Nanobody mutations against a carrier domain-containing protein

Target, a carrier domain-containing protein from unclassified Gammaproteobacteria: MKIEELINLVNATLPEEITISAETDLVDDLGFDSLKYIDLVVMLENEYGIIIAEEKLSKIRTIKHLHEACLELA

Starting nanobody (both chains numbered sequentially): EVQLVESGGGLVQPGGSLRLSCAASGFTSFLAVMAWFRQAPGKEREGVSGIDLFNGKAYYADSVKGRFTISSDNAKNTVYLQMNSLRPEDTAVYYCARGRLGGSWGDPEGGYDYWGKGTLVTVSS

All structures and mutation effects below were predicted by computation, and none was measured.

1. The first step applied F30M/L31F to CDR1 of the starting design, the initial reference. F30 had packed on target S58 and hydrogen-bonded to it through its backbone, while L31 lay against target Y37, I38 and L57. The variant was predicted to behave as a compromised binder and was dropped. It had no reliable docked arrangement. A rigid ring at 31 may have fitted that hydrophobic patch poorly, though F30M could also have contributed.

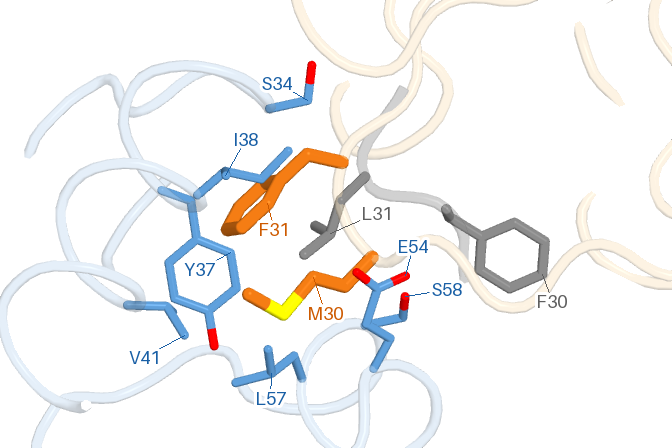
F30M/L31F overlaid on the earlier pose near target Y37, I38, L57 and S58, with old side chains gray, new ones orange and target residues blue. Throughout, dashed lines are the polar contacts of just the one model drawn; only those that persist from model to model count as bonds in the text.

2. S29H/L31I changed a serine that touched target E54 and hydrogen-bonded to target S58, along with the same leucine. Predicted binding was enhanced, and this became the reference. H29 kept only the E54 contact, while I31 added target S34 to the leucine's partners. Binder T28 gained a hydrogen bond to E54, and binder R100 lost its salt bridge there. Isoleucine's shape may have suited the patch, but the two mutations were not separated.

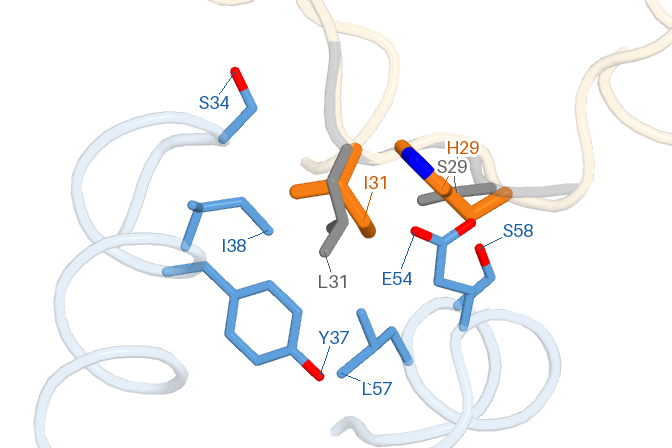
S29H/L31I beside target S34, Y37, I38, E54, L57 and S58.

3. Next came H29F/N55D. H29 had rested on target E54, and N55, in CDR2, had touched target V27 and D33 and hydrogen-bonded to the target F32 backbone. The computed outcome was a large loss, so the reference stayed. No convincing complex formed. Aspartate would put a negative charge beside target D33, and phenylalanine offers E54 no polar partner; either could have hurt.

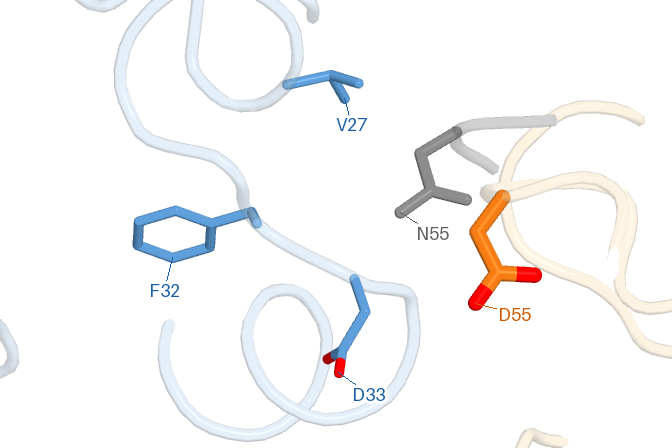
N55D near target V27, F32 and D33.

4. In V33D/F54L, the binder's V33 had only grazed target S34, whereas its F54 had covered target V27, F32, D33, S34 and Y37. The variant was predicted to perform like the reference and was not kept. The new aspartate remained marginal, and L54 held all those partners except F32. Binder A32 gained a backbone hydrogen bond to S34, but the T28 bond to target E54 and the N55 contact with V27 disappeared. A smaller hydrophobic residue apparently could do most of the ring's work.

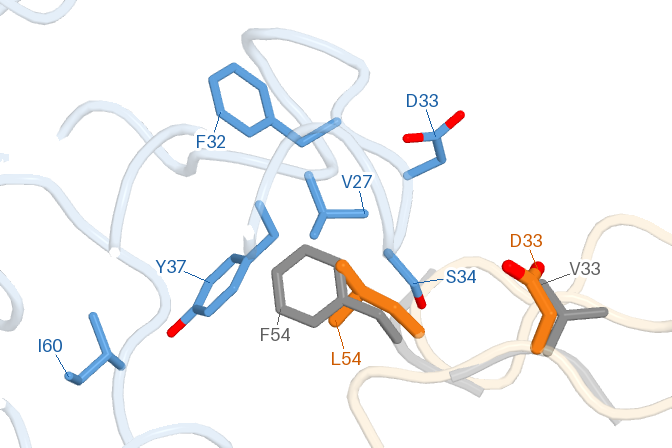
V33D/F54L with target V27, F32, D33, S34 and Y37.

5. I31N/N55L replaced the isoleucine on target S34, Y37, I38 and L57, and the asparagine bonded to the target F32 backbone. The variant was modelled as a severely compromised binder and was dropped. Its placement was uncertain. A polar amide on a hydrophobic patch and a nonpolar side chain beside target D33 were both plausible mismatches.

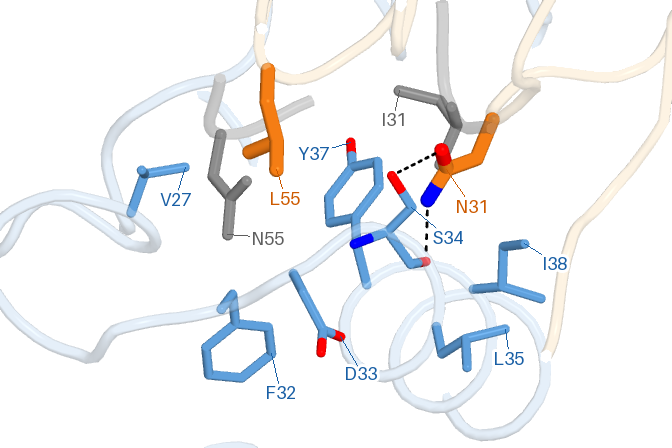
I31N/N55L near target F32, D33, S34, Y37 and I38.

6. T28S/F30T altered the threonine bonded to target E54 and the phenylalanine packed on target S58. Binding was predicted to be enhanced, making this the reference. S28 only brushed target E54 and E55, and T30 kept the backbone bond to S58 without the ring's packing. Binder R100 regained its E54 salt bridge, while binder L101 replaced it against target I38. The ring at 30 thus seemed dispensable beside a small polar serine.

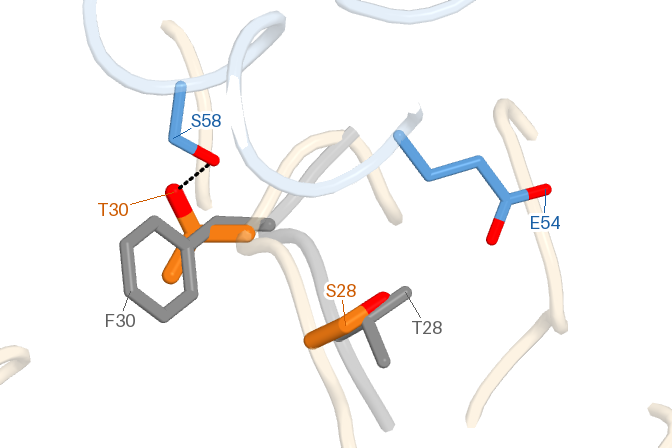
T28S/F30T beside target E54 and S58.

7. N55S/D107L paired the asparagine at target V27, F32 and D33 with a CDR3 aspartate that had no stable contact. The predicted result was a gain, and both mutations were carried forward. S55 touched only D33, and L107 stayed off the target. Binder S28 now hydrogen-bonded to target E54 and L101 packed on it, while the R100 salt bridge vanished again. Removing a negative charge may have helped against an acidic target, but neither mutation was isolated.

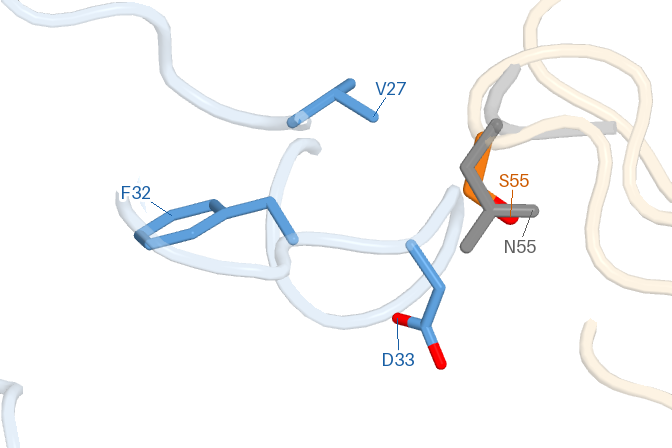
N55S near target V27, F32 and D33.

8. Before I31F/L101Q, I31 reached target S34, Y37, I38, L57 and S58, and L101 lay on target I38 and E54. The variant was predicted to underperform the reference by a wide margin and was dropped. F31 touched only Y37 and S58, and Q101 merely skimmed target L35. Binder F54 gained a backbone bond to S34, but S28 and T30 lost their hydrogen bonds. Both mutated positions had left I38, suggesting that hydrophobic cover there mattered.

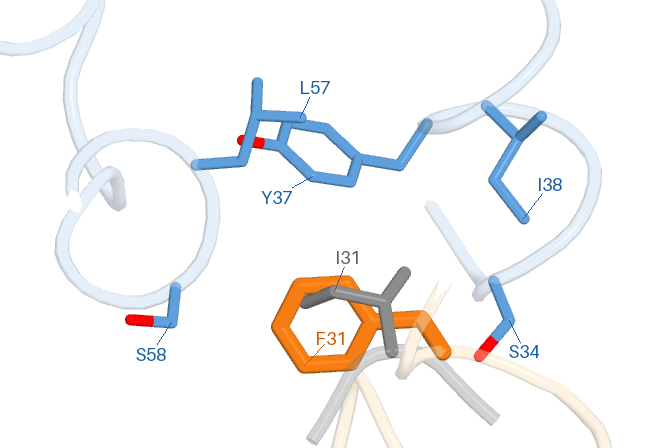
I31F with target S34, Y37, I38, L57 and S58.

9. T30L/S104I changed a threonine that by now bonded to target S58 through both backbone and side chain, and a serine resting on target L35. The variant was predicted to be a much poorer binder and was dropped. No dependable pose emerged. Leucine lacks the hydroxyl, but so did the tolerated F30, so crowding from I104 was another possible cause.

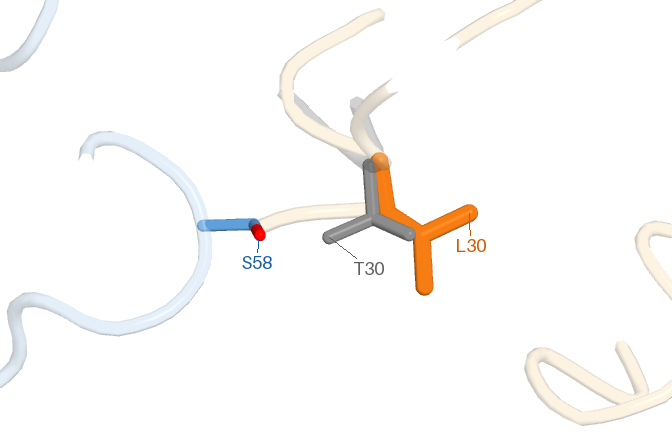
T30L beside target S58.

10. D52G/S55A shortened two CDR2 residues. D52 had packed on target D33 and S34 and hydrogen-bonded to the backbone and side chain of S34; S55 had touched D33. Computed binding was sharply diminished, and the reference stood. The nanobody found no settled position. Glycine removed a like-charge pairing with D33, but probably sacrificed more valuable hydrogen bonds, and alanine removed a hydroxyl as well.

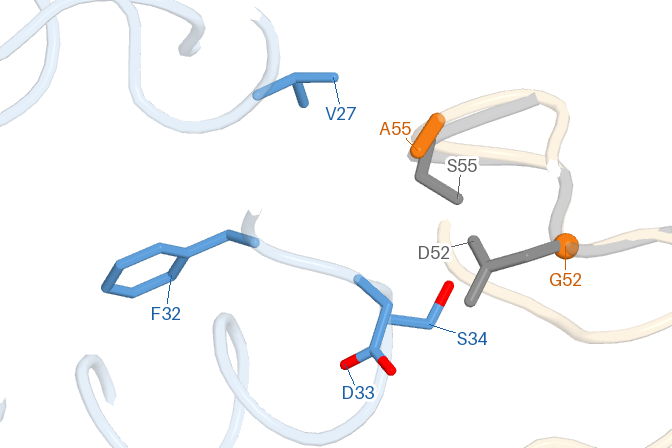
D52G/S55A overlaid on the earlier pose near target F32, D33 and S34.

11. W105Y/G106T changed two CDR3 residues that had no persistent target contact. Against the reference, the predicted outcome was a gain, and the pair was adopted. Neither new residue engaged the target steadily, and binder S104 lost its packing on target L35. The contacts did not explain the improvement; a change in loop shape or flexibility was one possibility.

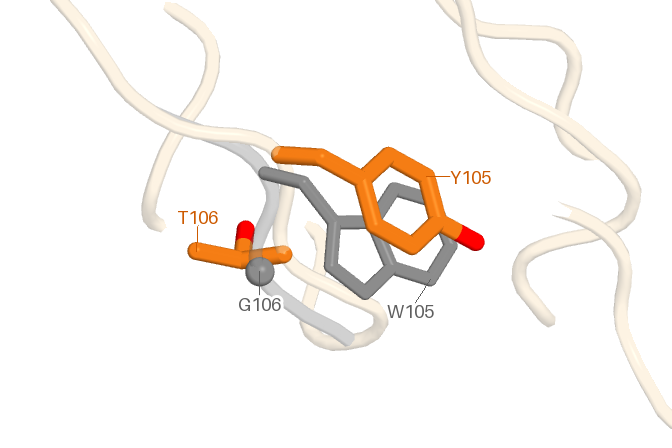
W105Y/G106T, with no target residue close enough to be drawn.

12. In F54W/S104A, F54 had covered target V27, F32, D33, S34 and Y37, with a backbone bond to target R61, and S104 had grazed target L35. The variant fell far short of the reference in the prediction and was dropped. W54 added packing on target L26 and R61 and traded the R61 bond for one to the target I60 backbone. Binder S55 shifted from D33 to V27, and A104 made no steady contact. The larger ring may have displaced CDR2 despite touching more of the target.

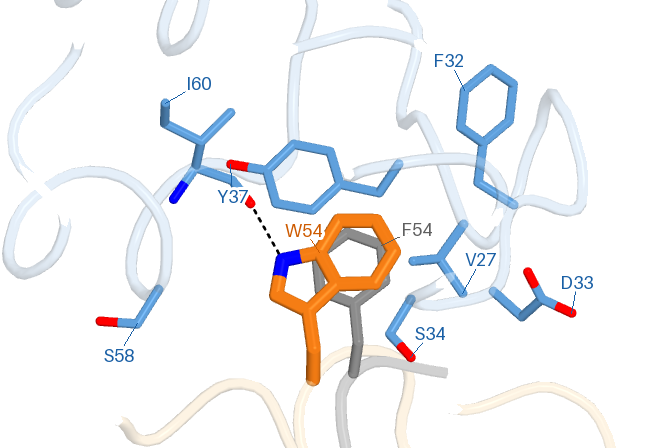
F54W among target V27, F32, D33, S34, Y37 and I60.

13. F54W/G111A combined the same substitution with one at a CDR3 glycine lacking stable contacts. It was modelled as a badly compromised binder and was not kept. W54 again reached target L26 and I60 but left target S34, while A111 stayed clear. Binder S28, T30 and A32 lost hydrogen bonds to target E54, S58 and S34, respectively, suggesting a disturbance that extended into CDR1.

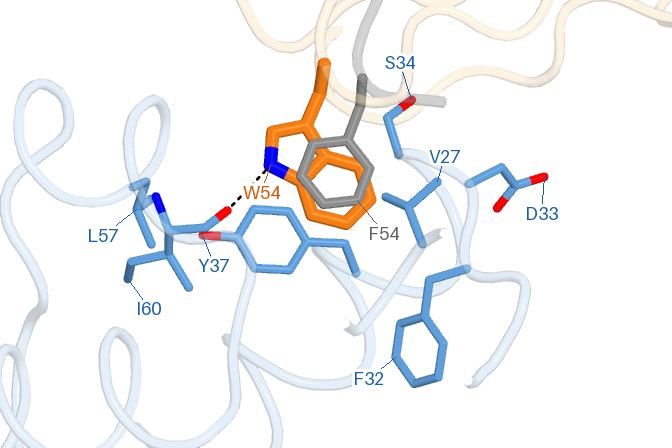
F54W with target V27, F32, D33, Y37 and I60.

14. S28T/D52Y altered the serine bonded to target E54 and the aspartate bonded to target S34. Predicted binding was greatly diminished, leaving the reference unchanged. No trustworthy complex was obtained. Since earlier references had carried T28, the likelier cause was tyrosine, which is bulky and cannot reproduce a carboxylate's close hydrogen bonding.

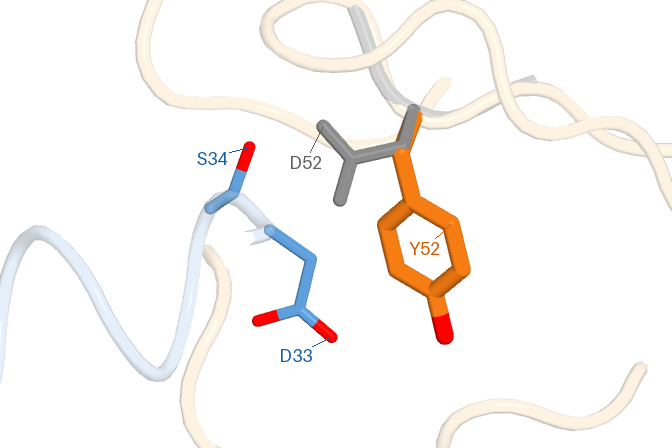
D52Y overlaid on the earlier pose beside target D33 and S34.

15. D52L/S55F replaced the two polar residues facing target D33, one of which also gripped target S34. The computed outcome was a large loss, and the pair was dropped. The docking was unresolved. Leucine is near aspartate in size but its side chain cannot hydrogen-bond, and a ring at 55 may have crowded this polar site.

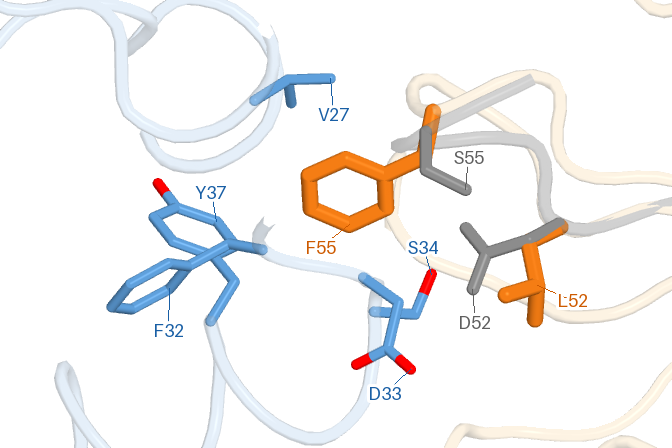
D52L/S55F overlaid on the earlier pose near target F32, D33 and S34.

16. F54W/G99Q changed the phenylalanine lying between target V27 and Y37, plus a CDR3 glycine without lasting contacts. The variant was predicted to underperform the reference and was dropped. W54 again reached target L26 and I60, and Q99 made no steady contact. Binder D52 and S55 lost their packing on target D33, and L101 left target E54. Losses alongside three different partner mutations suggested that tryptophan was too large here.

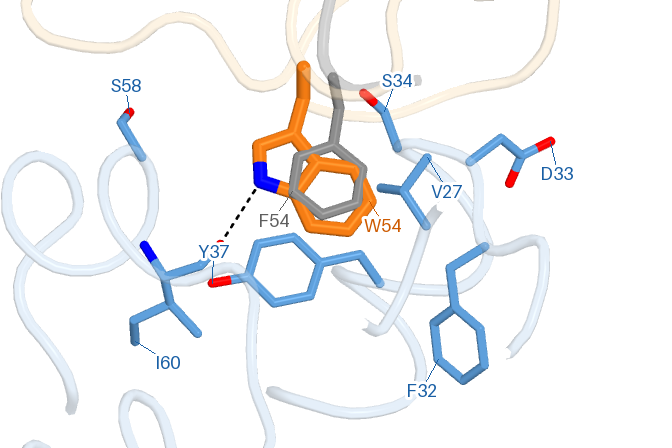
F54W near target V27, F32, D33, Y37 and I60.

17. S28M/I31L changed the serine bonded to target E54 and restored leucine at the patch around target Y37, I38 and L57. The variant was predicted to be a far weaker binder, so the reference held. It lacked a credible pose. Methionine could not supply the hydroxyl bond, and leucine, though workable in the starting design, may have fitted the remodelled loop less well.

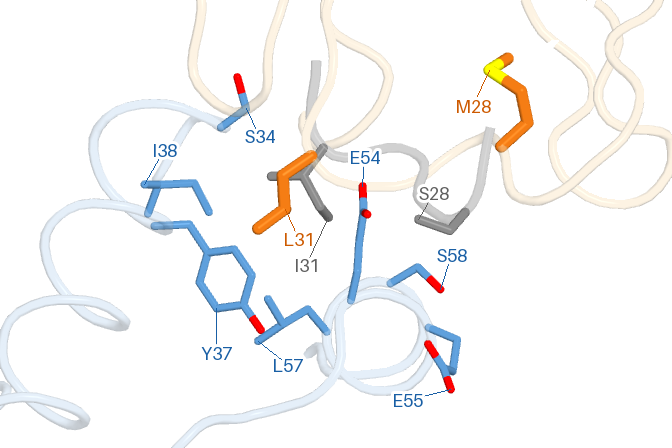
S28M/I31L with target Y37, I38, E54, L57 and S58.

18. I31V/D52G trimmed the isoleucine on the target's hydrophobic patch and removed the carboxylate bonded to target S34. Modelled binding was strongly diminished, and the pair was not kept. No clear binding mode remained. Every replacement of D52 had fared similarly, so the result said little about valine itself.

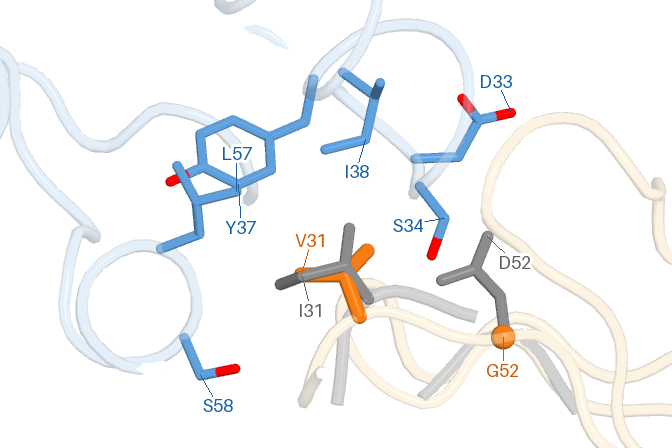
I31V/D52G overlaid on the earlier pose near target D33, S34, Y37, I38 and L57.

19. H29S/I31L returned the histidine on target E54 and the isoleucine on target Y37, I38 and L57 to their starting identities. The predicted outcome was a large loss, and the reference was retained. The complex could not be placed with confidence. The later mutations apparently depended on H29, I31 or both.

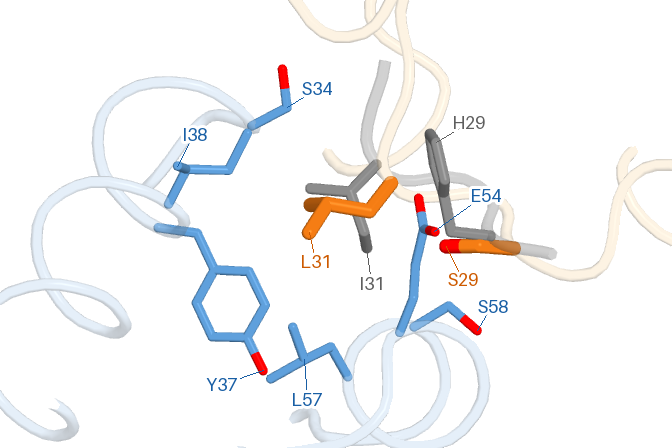
H29S/I31L with target Y37, I38, E54, L57 and S58.

The best design came from step 11 and carried T28S/S29H/F30T/L31I/N55S/W105Y/G106T/D107L. It was predicted to bind far better than the start, with a confidently modelled interface.

Final sequence: EVQLVESGGGLVQPGGSLRLSCAASGFSHTIAVMAWFRQAPGKEREGVSGIDLFSGKAYYADSVKGRFTISSDNAKNTVYLQMNSLRPEDTAVYYCARGRLGGSYTLPEGGYDYWGKGTLVTVSS

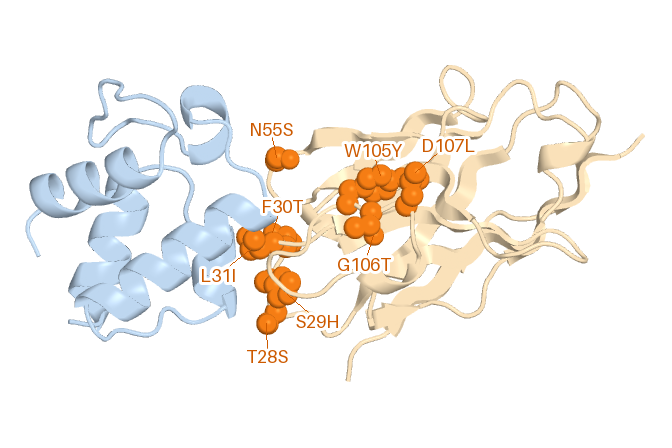
The whole final complex, with the target pale blue, the binder pale orange and side chains differing from the start as orange spheres.

The predictions favored two hydrophobic anchors on the binder, flanked by polar contacts. Isoleucine at 31 covered target Y37, I38 and L57, with binder L101 also on I38. Phenylalanine at 54 lay across target V27, F32 and Y37, where leucine was also tolerated. Aspartate at 52 hydrogen-bonded to target S34 and was present in every favored design despite the nearby target D33, which a small polar S55 faced. In CDR1, the preferred set was S28 and H29 at target E54, T30 bonded to target S58, and the A32 backbone bonded to S34.

The predictions disfavored variants with phenylalanine or asparagine at 31, tryptophan at 54, any tested replacement of D52, or an acidic or nonpolar residue at 55. The R100 salt bridge appeared dispensable, and extra contacts alone did not ensure a gain. Because every step changed two residues, these preferences for single positions remained inferences.